The surface this nanobody covers is a largely acidic patch on a DUF2513 domain-containing protein from Hyphomicrobiales. Short helices offer aspartate and glutamate side chains alongside a methionine and a leucine, and next to them lies a glycine-rich turn. All structures and binding effects here are computed, and none has been measured.

Target sequence: MSTMDYHYQTMGRILSYLVEAGLSRVDFGGGDAMDIMTHRIGDEDDVLKTFADVLHWLNDEGLIRVRSIQEFDGGYAFNGVQLTSKGIAIIQAKPKDPELGESIEKKLAEPGDTDAAIYTKIGAFVGGAIAAGIQTLAG

Starting nanobody: QVQLVESGGGLVQAGGSLRLSCAASGSSGSPEYVGWYRQAPGKQRELVAAISKRDRIFYADSVKGRFTLSRDNAKNTVYLQMNSLKPEDTAVYYCNVYRGRFYWGQGTQVTVSS

Numbering runs sequentially along each chain, without an antibody numbering scheme. Each mutant is made from the baseline, the best design so far, and compared with it.

## Mutant 1: G100→I, F102→H

Both mutations fall in the binder's CDR3. G100 grazes the target's turn from F72 to G75, while F102 rests against the target's M34, E44 and L48.

Predicted affinity decreases sharply, and the model finds no reliable placement for the nanobody. A polar histidine may suit the methionine and leucine poorly, or the branched isoleucine may crowd the turn.

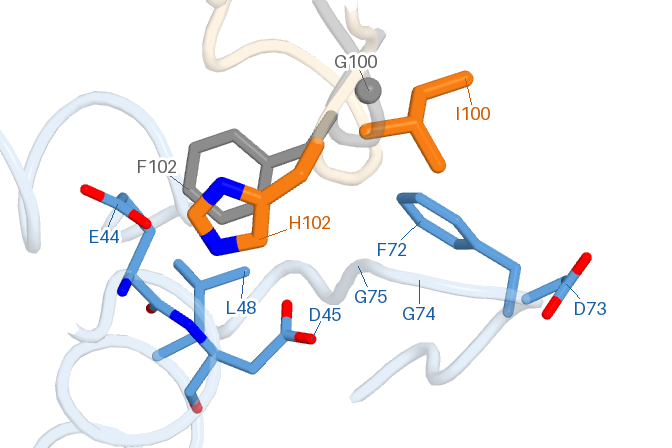
F102→H and G100→I laid onto the earlier pose near the target's E44, L48 and F72, with old side chains gray, new ones orange and target residues blue. Only one of the repeated predictions is pictured each time, with dashes for its possible hydrogen bonds; some don't hold up in repeat predictions, and the text doesn't count them.

## Mutant 2: S52→R, F58→A, Y98→H, G100→K

In CDR2, S52 hydrogen-bonds to the target's D35 and F58 touches its I41. In CDR3, Y98 lies across the target's G30, G31 and L48, and G100 skims the turn.

This mutant is much less likely to bind, by the model, and its position is uncertain. Although positive charge looks attractive on an acidic surface, arginine may not fit where serine did. The lost aromatic surface could matter just as much.

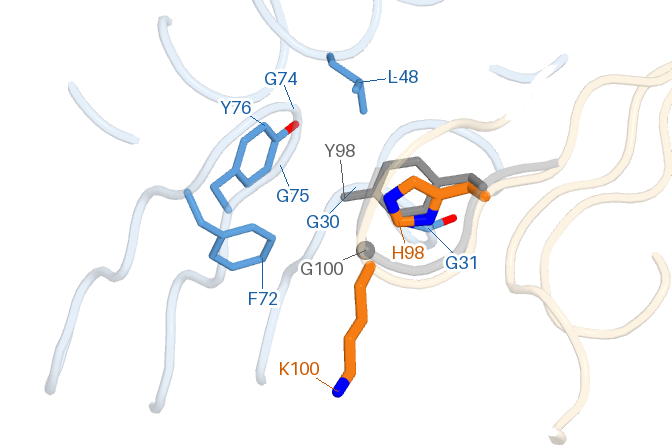
Y98→H and G100→K laid onto the earlier pose, with the target's G30, G31, L48 and F72.

## Mutant 3: R56→K, F58→Y

The binder's R56 forms a salt bridge with the target's D35, and F58 leans on the target's I41.

These conservative changes are predicted to impair binding severely, leaving no dependable complex. Lysine keeps the charge but lacks arginine's flat, forked tip, which pairs well with a carboxylate. That is a possible cause, though the mutations are not tested separately.

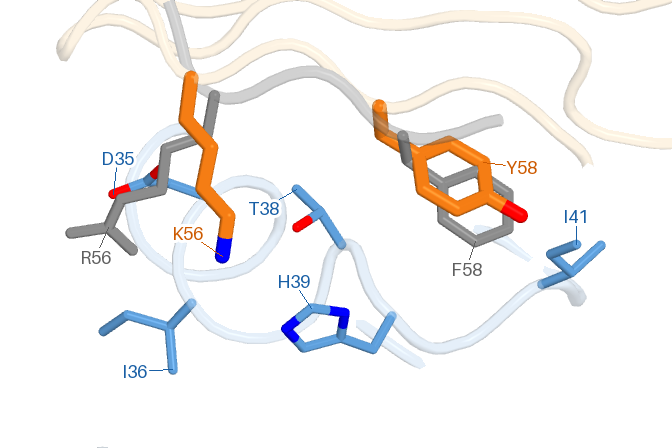
R56→K and F58→Y beside the target's D35, T38, H39 and I41.

## Mutant 4: F58→H, R99→Q

Again the ring against the target's I41 is replaced. R99, in CDR3, has no lasting contact with the target.

Predicted affinity is essentially unchanged, so the baseline stays. H58 meets the target's T38, and Q99 stays out of contact. Y98 gains the target's G75 and a hydrogen bond to the Y76 backbone, while S52 loses its hydrogen bond to D35 and some other contacts fade. The gains and losses may simply cancel.

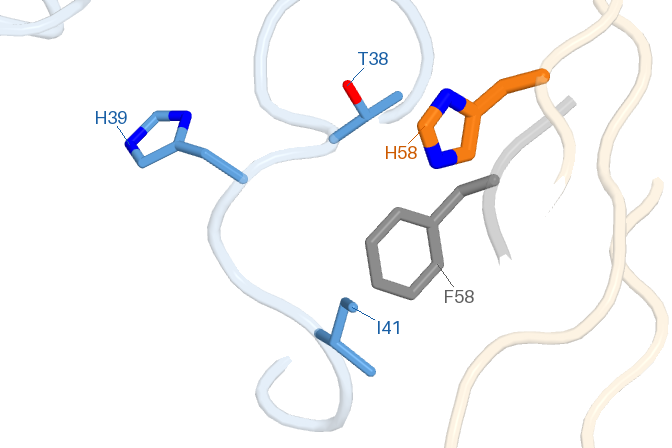
F58→H with the target's T38, H39 and I41.

## Mutant 5: Y33→K, R54→K, R56→H, G100→R

Y33, in CDR1, sits on the target's M34. R54 and R56 both form salt bridges with the target's D35, and R54 also hydrogen-bonds to its Y17. G100 is at the edge of the turn.

The model rates binding as far less likely and cannot settle on an arrangement. Removing the ring from M34 while altering both partners of D35 plausibly disrupts too much at once.

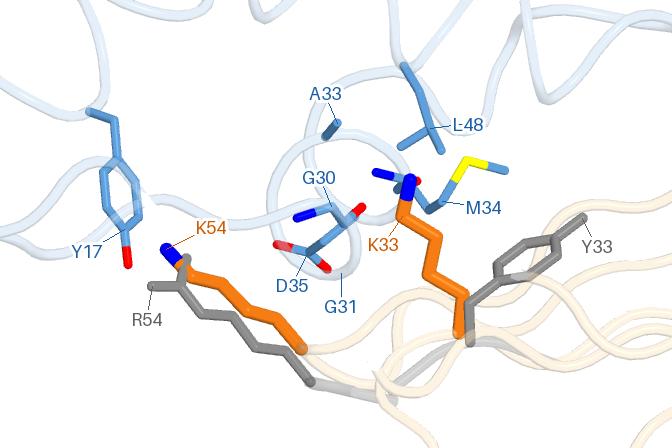
R54→K and Y33→K laid onto the earlier pose near the target's Y17, M34 and D35.

## Mutant 6: R54→Y, R56→L

Here the CDR2 arginines that flank the target's D35, one also reaching its Y17, give way to uncharged side chains.

A large drop in predicted affinity follows, with no trustworthy docking. Neither replacement can form a salt bridge, so D35 is probably left beside greasy groups with its charge unbalanced.

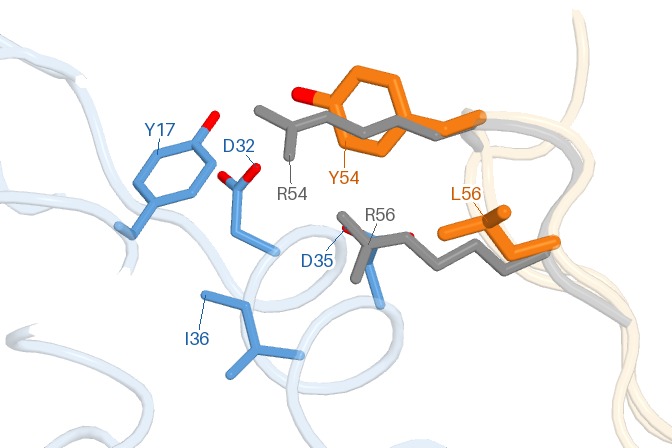
R54→Y and R56→L laid onto the earlier pose, with the target's Y17, D32 and D35.

## Mutant 7: G100→Q, F102→L

Back in CDR3, G100 only brushes the target's turn, and F102 covers the target's M34, E44 and L48.

Predicted affinity increases, and this mutant becomes the baseline. L102 keeps the same partners, while Q100 lightly touches the target's F72, G75 and Y76. Y98 gains a hydrogen bond to the Y76 backbone, and Y33 reaches the target's G31.

There are costs: R54 and R101 lose their salt bridges to the target's D35 and D73, and the binder's E32 approaches the like-charged D32. A smaller but still hydrophobic residue at 102 may let the loop seat better, though the credit belongs to the pair.

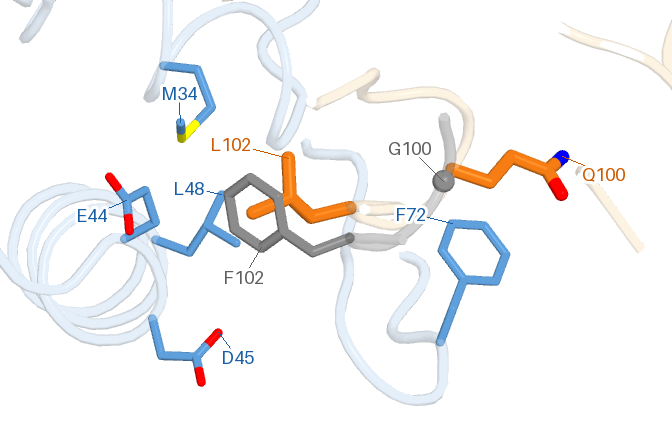
F102→L and G100→Q against the target's M34, E44, L48 and F72.

## Mutant 8: Y33→M, A50→T

In the new baseline, Y33 spans the target's G31, M34 and D35. A50, in CDR2, makes no regular contact.

The pair is predicted to impair binding badly, and no clear binding mode emerges. Flexible methionine may be a poor substitute for a flat ring on this helix, or threonine may crowd its neighbours within the nanobody.

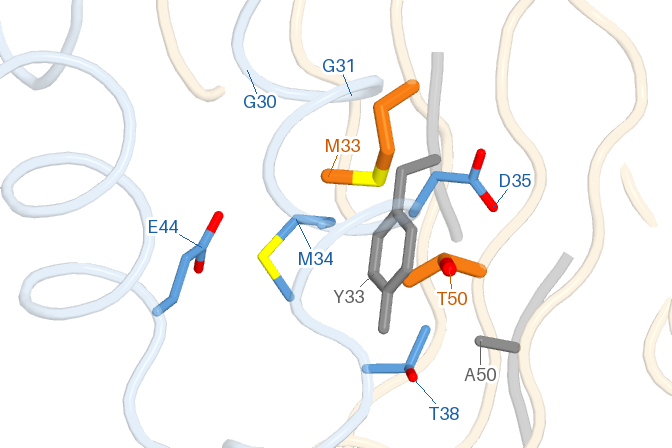
Y33→M and A50→T near the target's G31, M34, D35 and T38.

## Mutant 9: E32→I, Y33→W

The binder's E32 hydrogen-bonds to the backbone of the target's G31 but sits near the negative D32. Y33 covers the target's G31, M34 and D35.

By the model, this mutant is far less likely to bind, and its placement is unreliable. Isoleucine removes a charge repulsion along with a hydrogen bond, and tryptophan keeps an aromatic face. The contacts do not readily explain so large a loss.

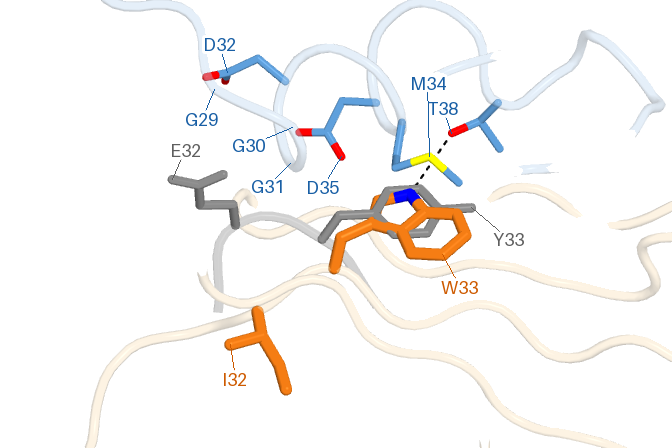
Y33→W and E32→I beside the target's G31, D32, M34 and D35.

## Mutant 10: Y33→H, R101→S

Y33 lies along the target's helix from G31 to D35, while R101 in CDR3 touches the target's G74.

Predicted affinity falls steeply, with no convincing complex. Both replacements are smaller, so reduced coverage of the helix, the turn or both is a reasonable guess.

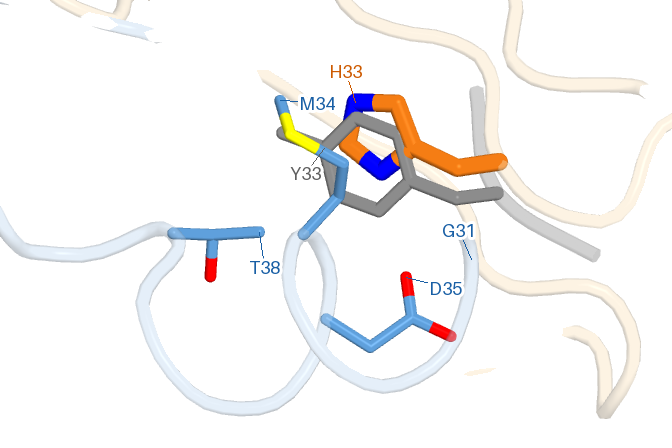
Y33→H with the target's G31, M34, D35 and T38.

## Mutant 11: R54→S, R56→K, R101→W, L102→E

R54 and R56 now make only glancing contact with the target's Y17 and D35, respectively. R101 rests on the target's G74, and L102 on its M34, E44 and L48.

Binding becomes much less likely in the model, which cannot place the binder with confidence. E102 is the obvious suspect, since it would put a negative charge against E44 and hydrophobic side chains. Losing the arginines may also contribute.

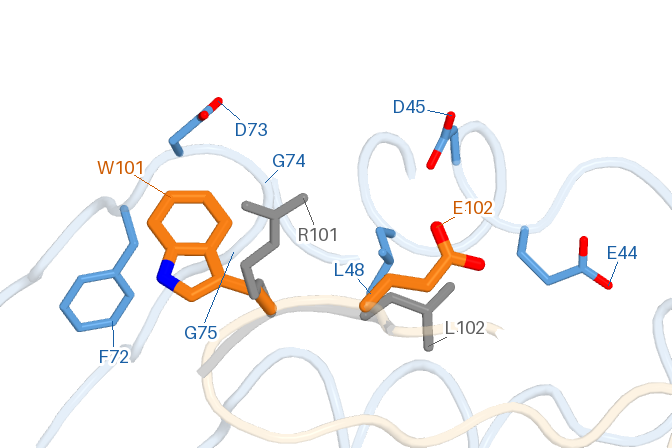
L102→E and R101→W laid onto the earlier pose near the target's E44, D45, L48 and G74.

## Mutant 12: P31→L, Y33→W, R54→Q, F58→Y

The binder's P31 has no steady partner, and Y33 covers the target's G31, M34 and D35. R54 just reaches the target's Y17, and F58 now lies on its T38.

Predicted affinity increases greatly, and all four mutations enter the baseline. W33 covers the same residues as tyrosine did, Y58 meets the target's H39, Q54 grazes its D32, and L31 makes no steady contact. The binder's E32 loses its hold on G31 and also its unfavourable closeness to D32.

The broader ring may fit the helix better, and removing proline may let CDR1 adjust. Yet W33 and Y58 each appeared in a mutant that fared much worse, so their value seems to depend on context.

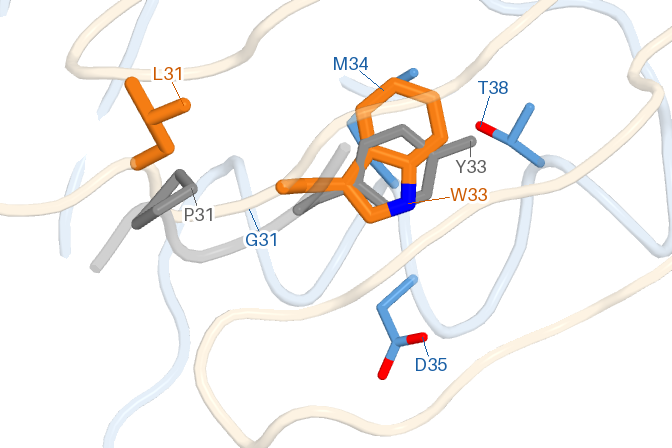
Y33→W and P31→L with the target's G31, M34, D35 and T38.

## Mutant 13: S52→M, Y58→W, Y98→F, R101→S

S52 touches the target's D35, Y58 its H39 and R101 its G74. Y98 contacts the target's G30, G31, L48 and G75 and hydrogen-bonds to the Y76 backbone.

Together the mutations are predicted to impair binding heavily, and the binder's position becomes uncertain. Phenylalanine lacks the hydroxyl that presumably makes the bond to Y76, and the bulkier residues at 52 and 58 may not fit.

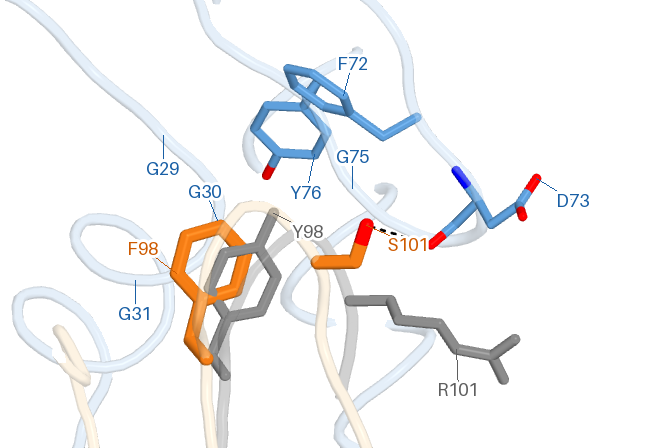
Y98→F and R101→S near the target's G30, G31, G75 and Y76.

## Mutant 14: S30→I, R99→Q

Neither S30 in CDR1 nor R99 in CDR3 keeps a contact with the target.

This mutant is more likely to bind, by the model, and becomes the baseline. I30 and Q99 also lack steady partners, so direct contacts do not explain the gain. An effect on loop shape is possible.

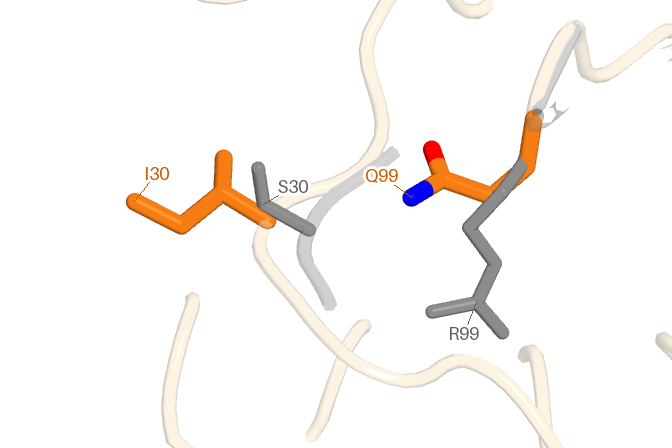
S30→I and R99→Q, with no target residue close enough to be drawn.

## Mutant 15: W33→T, Y58→F, N96→F, Y98→L

W33 covers the target's G31, M34 and D35, Y58 touches its H39, and N96 grazes its M34 and E44. Y98 links the target's helices to the Y76 backbone.

Predicted affinity decreases dramatically, and no reliable complex remains. Losing the rings at 33 and 98 probably strips away much of the interface, although the other mutations may share the blame.

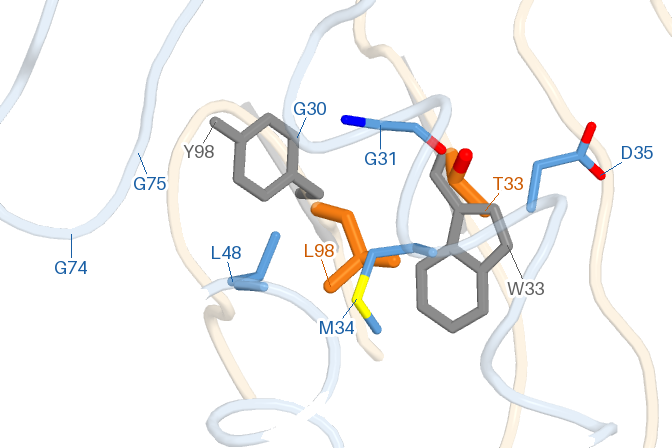
Y98→L and W33→T laid onto the earlier pose, with the target's G31, M34, D35 and L48.

## What this target wants

The best design is mutant 14, which carries S30→I, P31→L, Y33→W, R54→Q, F58→Y, R99→Q, G100→Q and F102→L. It is predicted to bind far better than the start, with a confidently modelled interface.

Final nanobody: QVQLVESGGGLVQAGGSLRLSCAASGSSGILEWVGWYRQAPGKQRELVAAISKQDRIYYADSVKGRFTLSRDNAKNTVYLQMNSLKPEDTAVYYCNVYQQRLYWGQGTQVTVSS

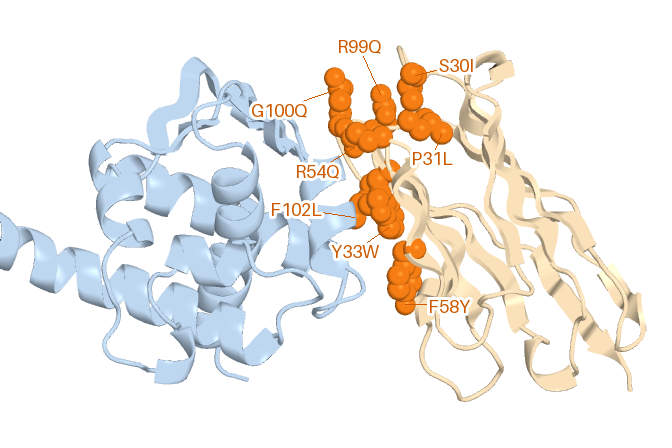
The whole final complex, with the target pale blue, the binder pale orange and side chains that differ from the start as orange spheres.

The predictions favor large aromatic rings over the target's G30, G31 and M34: tryptophan at binder position 33, and tyrosine at 98, where it also bonds to the Y76 backbone. They favor a hydrophobic leucine at 102 against M34 and L48, and a small serine at 52 with arginine at 56 beside D35. At the target's turn, Q100 contacts F72 and bonds backbone to backbone with G75, while R101 touches G74.

The framework helps too, with Y37 and W104 meeting the target's E44 and L47 meeting T38 and H39. Position 58 accepts several rings in the right context, and 54 need not stay charged.

The changes to avoid, by these predictions, are shrinking the rings at 33 or 98, enlarging 52, replacing R56 or R101, and making 102 polar or acidic. Every mutant combines several mutations, so these preferences remain inferences from groups of changes.